# Designing an antibody Fv against a DUF721 protein

The target is a DUF721 domain-containing protein from Flavobacteriales, possibly just one domain of it.

Target sequence: MSKRNSNEEKIDEVWLKLIKSYGLARNYEEYQISQAYHKLMGKAITKYTEDLYYKEHRLYVRLTNAVIREELSMGKTKFIEMINKELGEELVLDVVFS

The binding site is helical and mixes hydrophobic side chains with lysines and glutamates. All structures here are models, so every effect on binding is a prediction, not a measurement.

Starting antibody: VH: EVQLVESGGGLIQPGGSLRLSCVVSGFTISDYYMSWIRQAPGKGLEWVSVITFISIIEYADSVKGRFTISRDSSQNTLYLQMNSLRAEDTAVYYCARYMGSDVAWGQGTLVTVSS VL: DIQMTQSPSPLSASVGDRVTITCQASQDVSNFLNWYQQKPGKAPKLLIHDASKLEAGVPSRFSGSGSGTDFTFTISSLQPEDIATYYCQQGYGDPSTFGGGTKVEIK

Modelled complex:
Amino acid sequence: MSKRNSNEEKIDEVWLKLIKSYGLARNYEEYQISQAYHKLMGKAITKYTEDLYYKEHRLYVRLTNAVIREELSMGKTKFIEMINKELGEELVLDVVFS
Amino acid sequence: EVQLVESGGGLIQPGGSLRLSCVVSGFTISDYYMSWIRQAPGKGLEWVSVITFISIIEYADSVKGRFTISRDSSQNTLYLQMNSLRAEDTAVYYCARYMGSDVAWGQGTLVTVSS
Amino acid sequence: DIQMTQSPSPLSASVGDRVTITCQASQDVSNFLNWYQQKPGKAPKLLIHDASKLEAGVPSRFSGSGSGTDFTFTISSLQPEDIATYYCQQGYGDPSTFGGGTKVEIK
């Protein structure tokens, strides 16, 4: 996990060095999606979330509760709409609740 | 336009019951987290209860067993059934909608619990 | 429950002053922290979410910073319309708890 360390985060941060910024940008995208998920779902749902994995615009969510898995699967279109709204960008095009 | 309008507040004696309503417009109530938050006169904000978009419900310890949150999607209305009311439940009760960073509040309804 | 301790309360300042309010969480809440402004007789208005991100239409004199347990809200130059009570709220845990509030007054 990358660590963010200033009192002010700016998109134009001066340390956008090629290699370090590239690595942080990739980890940042996964971090953004994880943060958006946790914020959107709240503790009431995330306490059942075992793992999050994001690849090629698809979010994989492993859940430890079958009822919640089924409920979320039935509403996956709405979930995708909401998480992209939270992200401010269409990063998630599909989701799999397993 | 997003609107949340609370009603059902009033004066009630200790031990009594009231049901608060929050009628919403501009969104589908079942797509969001819906919450009740209260503010005693001259005091700060206190979270009371939430119902999630998949109907998971949580309560503050101070109201657990006495208050019941519910919603009716066909009427776009959130409810708070308040039983066994106490003087310390006296507050303005706000209805709030949120989903991630998306937050909207109603204007509140006053509940006064007094002999 | 995650307790939110807010200071100072109350606060008096002059127009043009820099105002700083702090909020301390009893547990790590990441950056899941909101700041609200509440004027008398009105519902709270969200100013800042995710510790530092301004809501649309909120003047740039308002800012927030912090992560984990220690958070700061700043008004860079206090204006007369900024008289209000300010609340922090953590969005990490359930229940989503509030600080005790800071009433900001003009001297």

Numbering runs sequentially along each chain. H: and L: mark the antibody's heavy and light chains, and unprefixed residues belong to the target. Each mutant is built on and compared with the template, the best design so far.

## The heavy-chain loops and light-chain rim

The first mutant combines H:M99Y with L:N31D, and the predicted effect is strongly negative. In the template, H:M99 lies against L40 and M82, while L:N31 hydrogen-bonds to Q35. The mutant cannot be placed reliably on the target, so contacts do not explain the loss.

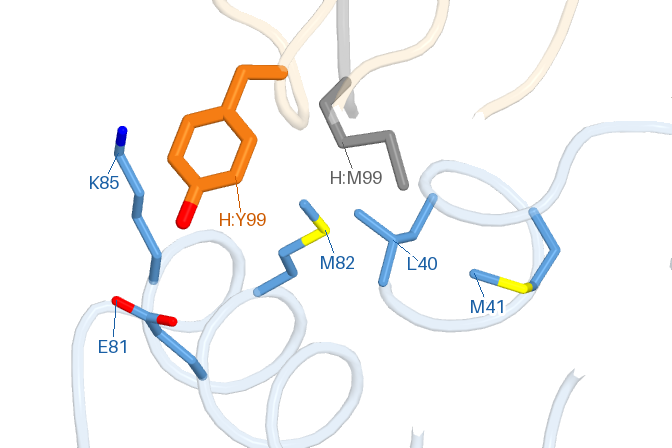
H:M99Y is laid onto the earlier pose near L40, M41 and M82, with the old side chain gray, the new one orange and the target's residues blue. In every panel, a dashed line is a polar contact in that particular model; the discussion ignores those that don't recur across predictions.

H:I54V, H:M99F and L:D94N together are expected to hurt greatly. They alter the packing on I45, I68, E71 and L72, the contact with L40 and M82, and hydrogen bonds to the backbone of K43 and A44. The pose becomes uncertain, and no single mutation can be blamed.

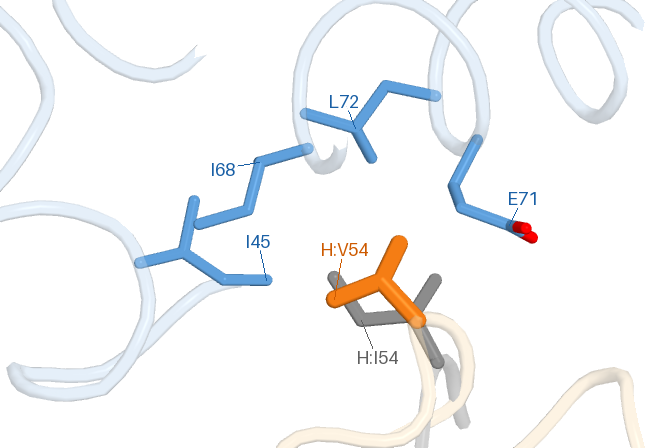
H:I54V is shown with I45, I68, E71 and L72.

H:Y32L alone is predicted to be harmful. The tyrosine has no consistent target contact, yet leucine leaves the binding mode unresolved. The ring may support CDR-H1 itself.

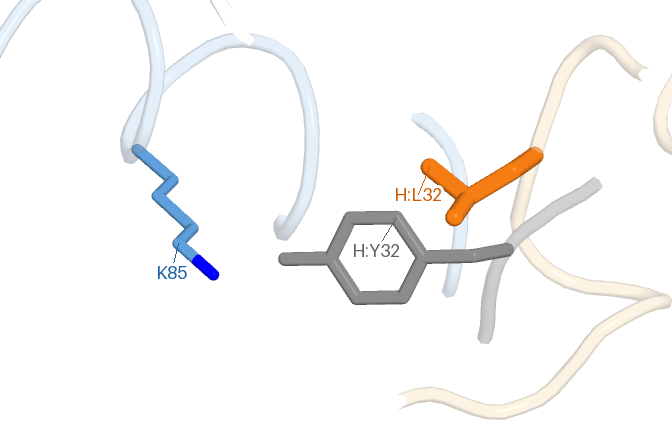
H:Y32L is shown near K85.

With H:D31T, H:Y32P and H:Y33G, the modelled interaction gets much weaker. The aspartate that pairs with K78 is gone, as is the tyrosine that rests on M41 and bonds to its backbone. No dependable pose emerges; adjacent proline and glycine might also distort the loop.

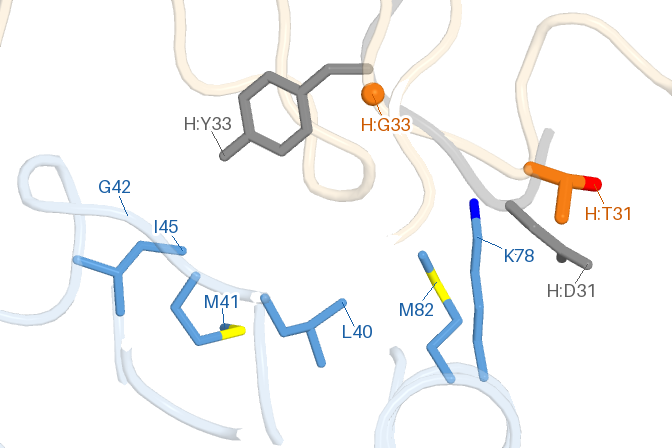
H:Y33G and H:D31T are shown with L40, M41 and K78.

The pair H:Y32F and L:S30E is predicted to be harmless, though no gain. The glutamate only grazes Q35, where serine made a hydrogen bond, and L:D94 loses its bond to the K43 backbone. Phenylalanine stays clear of the target, and its tolerance suggests that the ring matters more than the hydroxyl here.

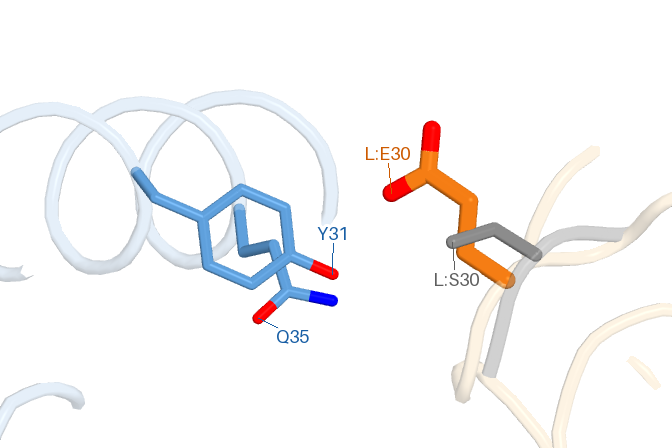
L:S30E is shown beside Y31 and Q35.

A mutant carrying H:I54T, H:E58R and H:S101N is far inferior by the score. It puts a polar group into the I45 and L72 patch, reverses a charge near K47, and replaces the serine that bonds to K39 and E86. Any of these could matter, but the pose is too uncertain to tell.

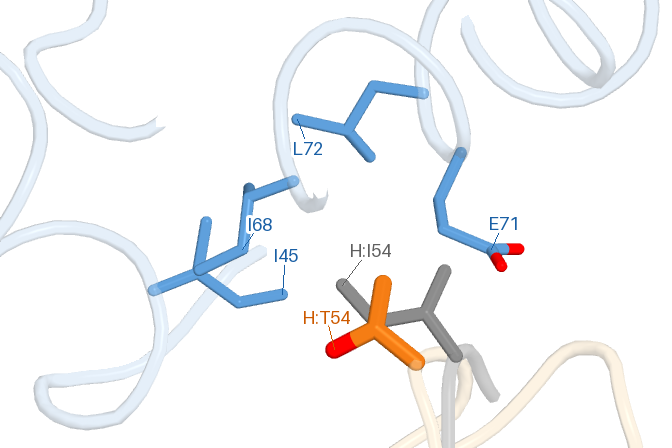
H:I54T is laid onto the earlier pose among I45, I68, E71 and L72.

L:S30N has an essentially neutral predicted effect. Asparagine preserves the hydrogen bond to Q35, although L:D94 lets go of the K43 and A44 backbone.

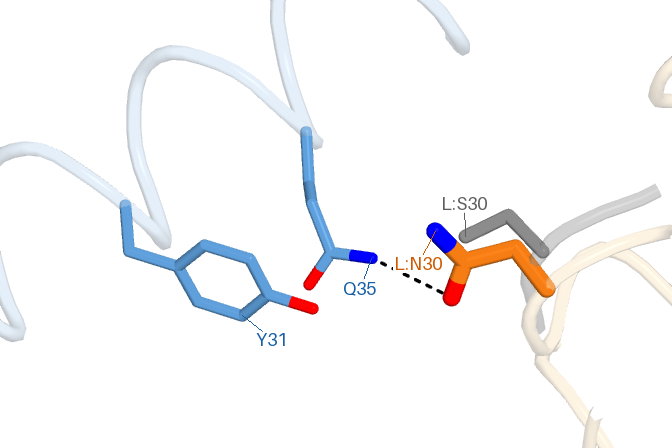
L:S30N is shown beside Y31 and Q35.

Combining H:E58Y, L:S30N and L:D94P is predicted to be very harmful, and the starting design remains the template. Since L:S30N is tolerated alone, suspicion falls on the bulky ring near A44 and K47 or on the proline, which could reshape CDR-L3. The model offers no trustworthy arrangement to settle this.

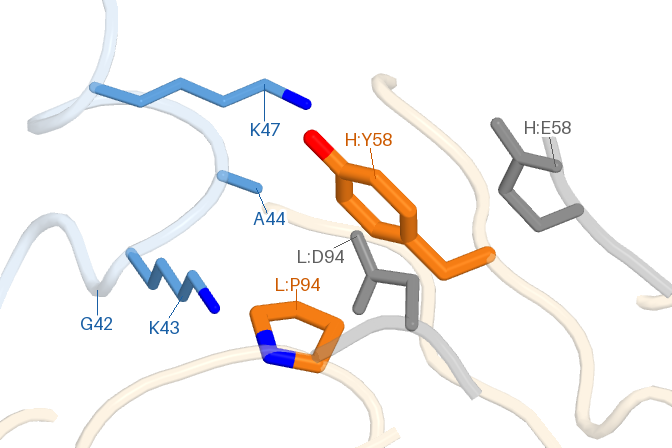
L:D94P and H:E58Y are shown with K43, A44 and K47.

## The surface around K39, L40 and M41

With H:Y33H, H:I54V and L:N31D, the modelled interaction gets much stronger, and this mutant becomes the template. Histidine gives up tyrosine's packing on M41 but hydrogen-bonds to the backbone of both L40 and M41. Valine still covers I45, E71 and L72, and the new aspartate trades a bond to Q35 for a salt bridge with K39. Nearby, H:Y32 reaches M82 and H:I56 reaches Y48.

Both H:I54V and L:N31D appeared in unfavorable mutants above, so a poor combination does not condemn each member. Nor can any one mutation take the credit here.

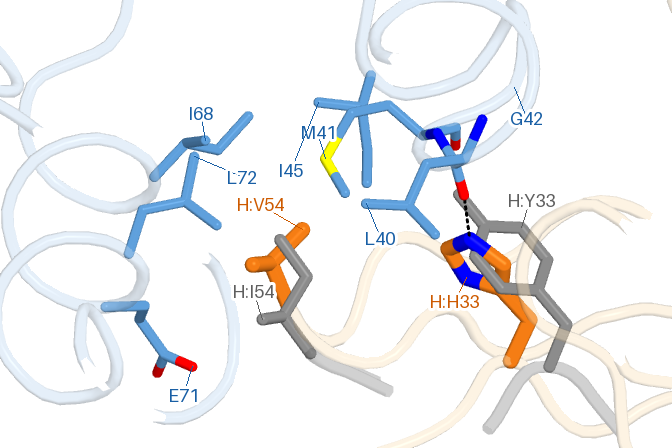
H:I54V and H:Y33H are shown with L40, M41, I45 and L72.

H:Y32L paired with L:F32Y is expected to hurt. The light-chain tyrosine stays on K39 and adds a hydrogen bond to the Q35 backbone, but the leucine loses the contact with M82. As H:Y32L was also unfavorable alone, it is the likelier cause.

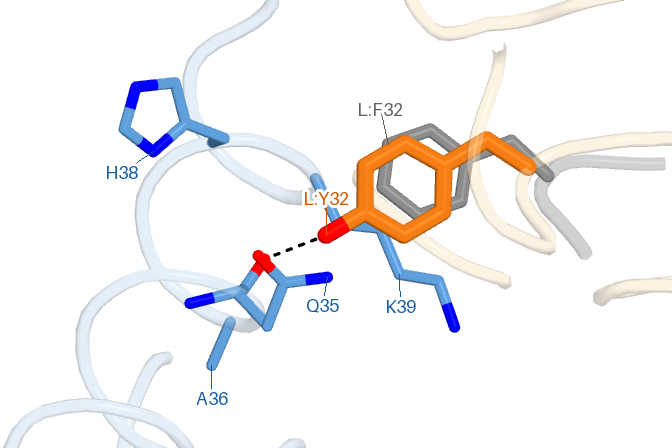
L:F32Y is shown with Q35, H38 and K39.

The mutant with H:M99Y and L:G91F is superior by the score and takes over as the template. Tyrosine extends methionine's coverage of L40 and M82 to M41 and K78. Phenylalanine settles against K39, where glycine made no lasting contact, and H:Y32 shifts from M82 to K78. Lysine's long hydrocarbon stem is a good partner for a ring, which may explain the gain, though the two mutations are not tested separately.

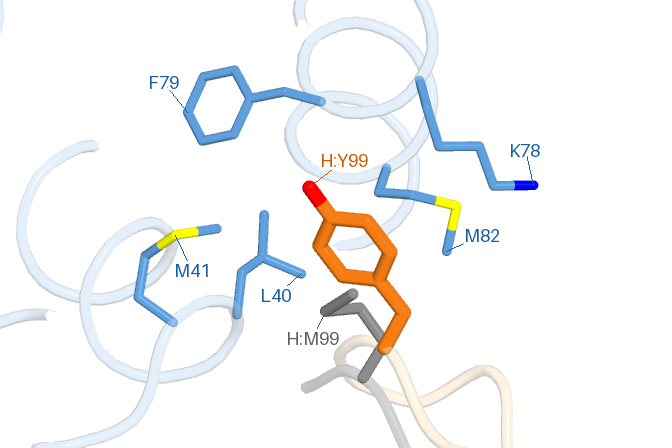
H:M99Y is shown with L40, M41, K78 and M82.

The predicted effect of H:T52M, L:D50K and L:Y92D is strongly negative. Methionine contacts I45 as threonine did, and L:D92 gains a salt bridge to K43. However, L:K50 loses the salt bridge to K39, and the antibody binds in a different pose. Placing a positive charge by K39 is a plausible cause.

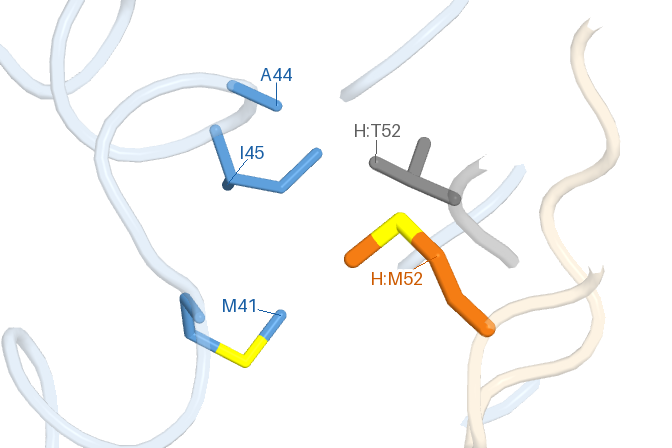
H:T52M is shown with M41, A44 and I45.

Replacing two rings through H:Y99L and L:F32L makes the modelled interaction weaker. H:L99 keeps only L40 and M82, while L:L32 keeps K39 but loses Q35 and H38. H:Y32 also leaves K78, and a regained salt bridge from H:D31 to that lysine apparently does not compensate.

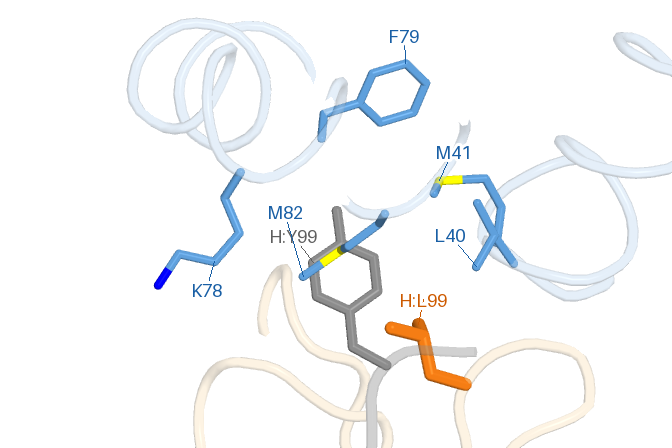
H:Y99L is shown with L40, M41, K78 and M82.

On this template, L:S30N is expected neither to help nor to hurt. The hydrogen bond to Q35 fades to a glancing contact, suggesting that it contributes little.

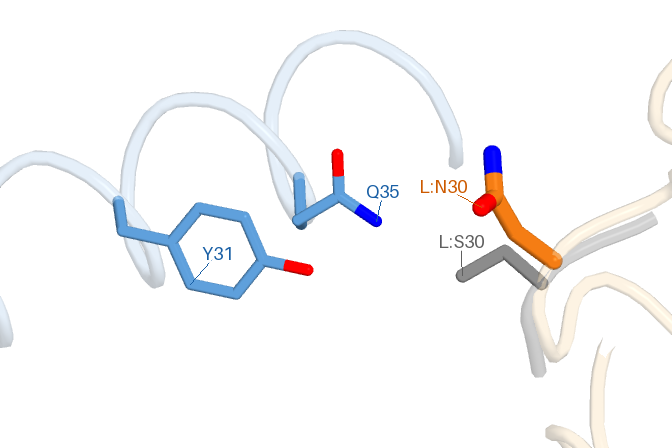
L:S30N is shown with Y31 and Q35.

H:Y98H, H:Y99M and L:V29I leave the score about level, so the template stays. H:H98 and L:I29, like their predecessors, make no regular target contact. Methionine gives up M41 and K78, while H:H33 regains its bond to the M41 backbone. Tyrosine at H:99 therefore seems dispensable in this combination, which hints that L:F91 contributed to the earlier gain and L:F32L to the earlier loss.

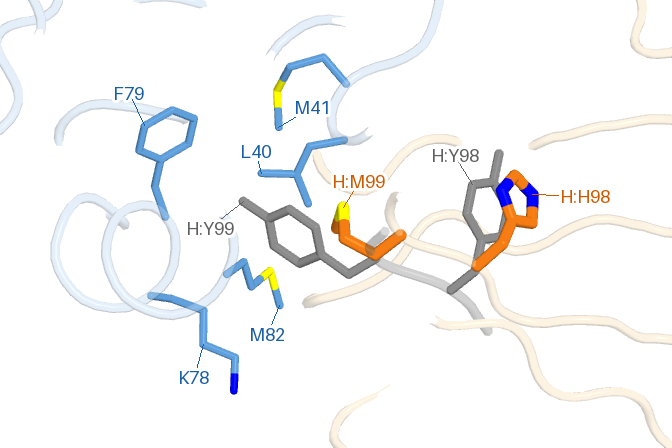
H:Y99M and H:Y98H are shown with L40, M41, K78 and M82.

## CDR-H2 and the patch around I45 and L72

H:F53L is predicted to be helpful and is carried into the template. Phenylalanine lay against M41 and L72, whereas leucine only brushes E71 and L72, and H:E58 loses a salt bridge to K47. The contacts do not explain the gain; the smaller side chain may relieve crowding.

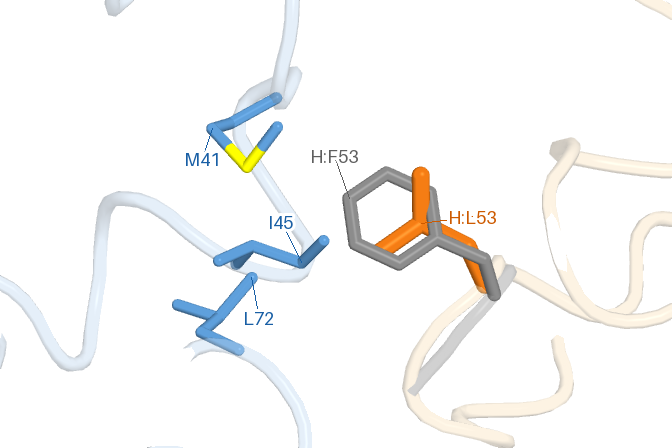
H:F53L is shown with M41, I45 and L72.

H:V54Y is far inferior by the score. Tyrosine keeps I45 and L72 and reaches M41, but abandons I68 and E71, while H:I56 loses Y48. This happens despite a salt bridge gained between H:D102 and K85. The ring is probably too large for a spot that accommodates valine or isoleucine.

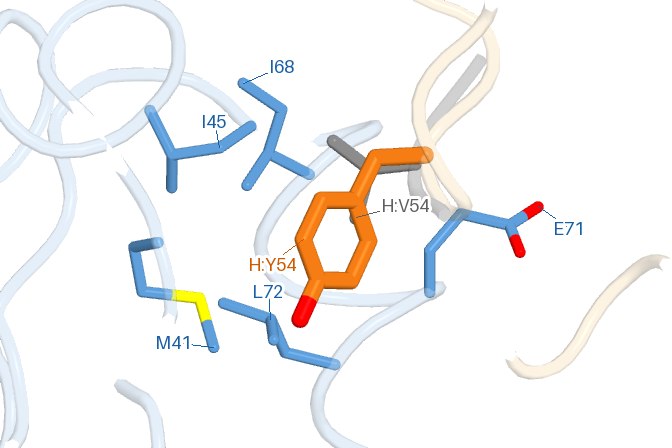
H:V54Y is shown with M41, I45, I68, E71 and L72.

## The complete interface

The best design carries H:Y33H, H:F53L, H:I54V, H:M99Y, L:N31D and L:G91F. It is far superior to the start by the score, and its interface is modelled with confidence.

Final antibody: VH: EVQLVESGGGLIQPGGSLRLSCVVSGFTISDYHMSWIRQAPGKGLEWVSVITLVSIIEYADSVKGRFTISRDSSQNTLYLQMNSLRAEDTAVYYCARYYGSDVAWGQGTLVTVSS VL: DIQMTQSPSPLSASVGDRVTITCQASQDVSDFLNWYQQKPGKAPKLLIHDASKLEAGVPSRFSGSGSGTDFTFTISSLQPEDIATYYCQQFYGDPSTFGGGTKVEIK

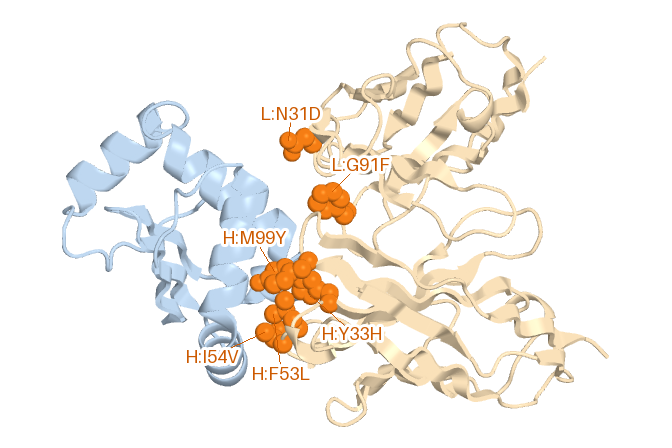
The final complex shows the target in pale blue and the antibody in pale orange, with side chains that differ from the start as orange spheres.

The predictions favor compact aliphatic side chains on the patch formed by I45, I68 and L72: valine at H:54 and isoleucine at H:56, with leucine preferred to phenylalanine at H:53. L40 and M82 suit a large side chain at H:99, either tyrosine or methionine. Beside it, the favored design has histidine at H:33 bonding to the L40 backbone and an aromatic ring at H:32.

Around K39, the models favor both charge and packing, with aspartates at L:31 and L:50 and phenylalanines at L:32 and L:91. L:30 tolerates several polar residues and offers little to gain. The predictions argue against tyrosine at H:54 and leucine at H:32. Less certainly, since these come only in combinations, they also disfavor lysine at L:50, leucine at L:32, and new prolines in CDR-H1 or CDR-L3.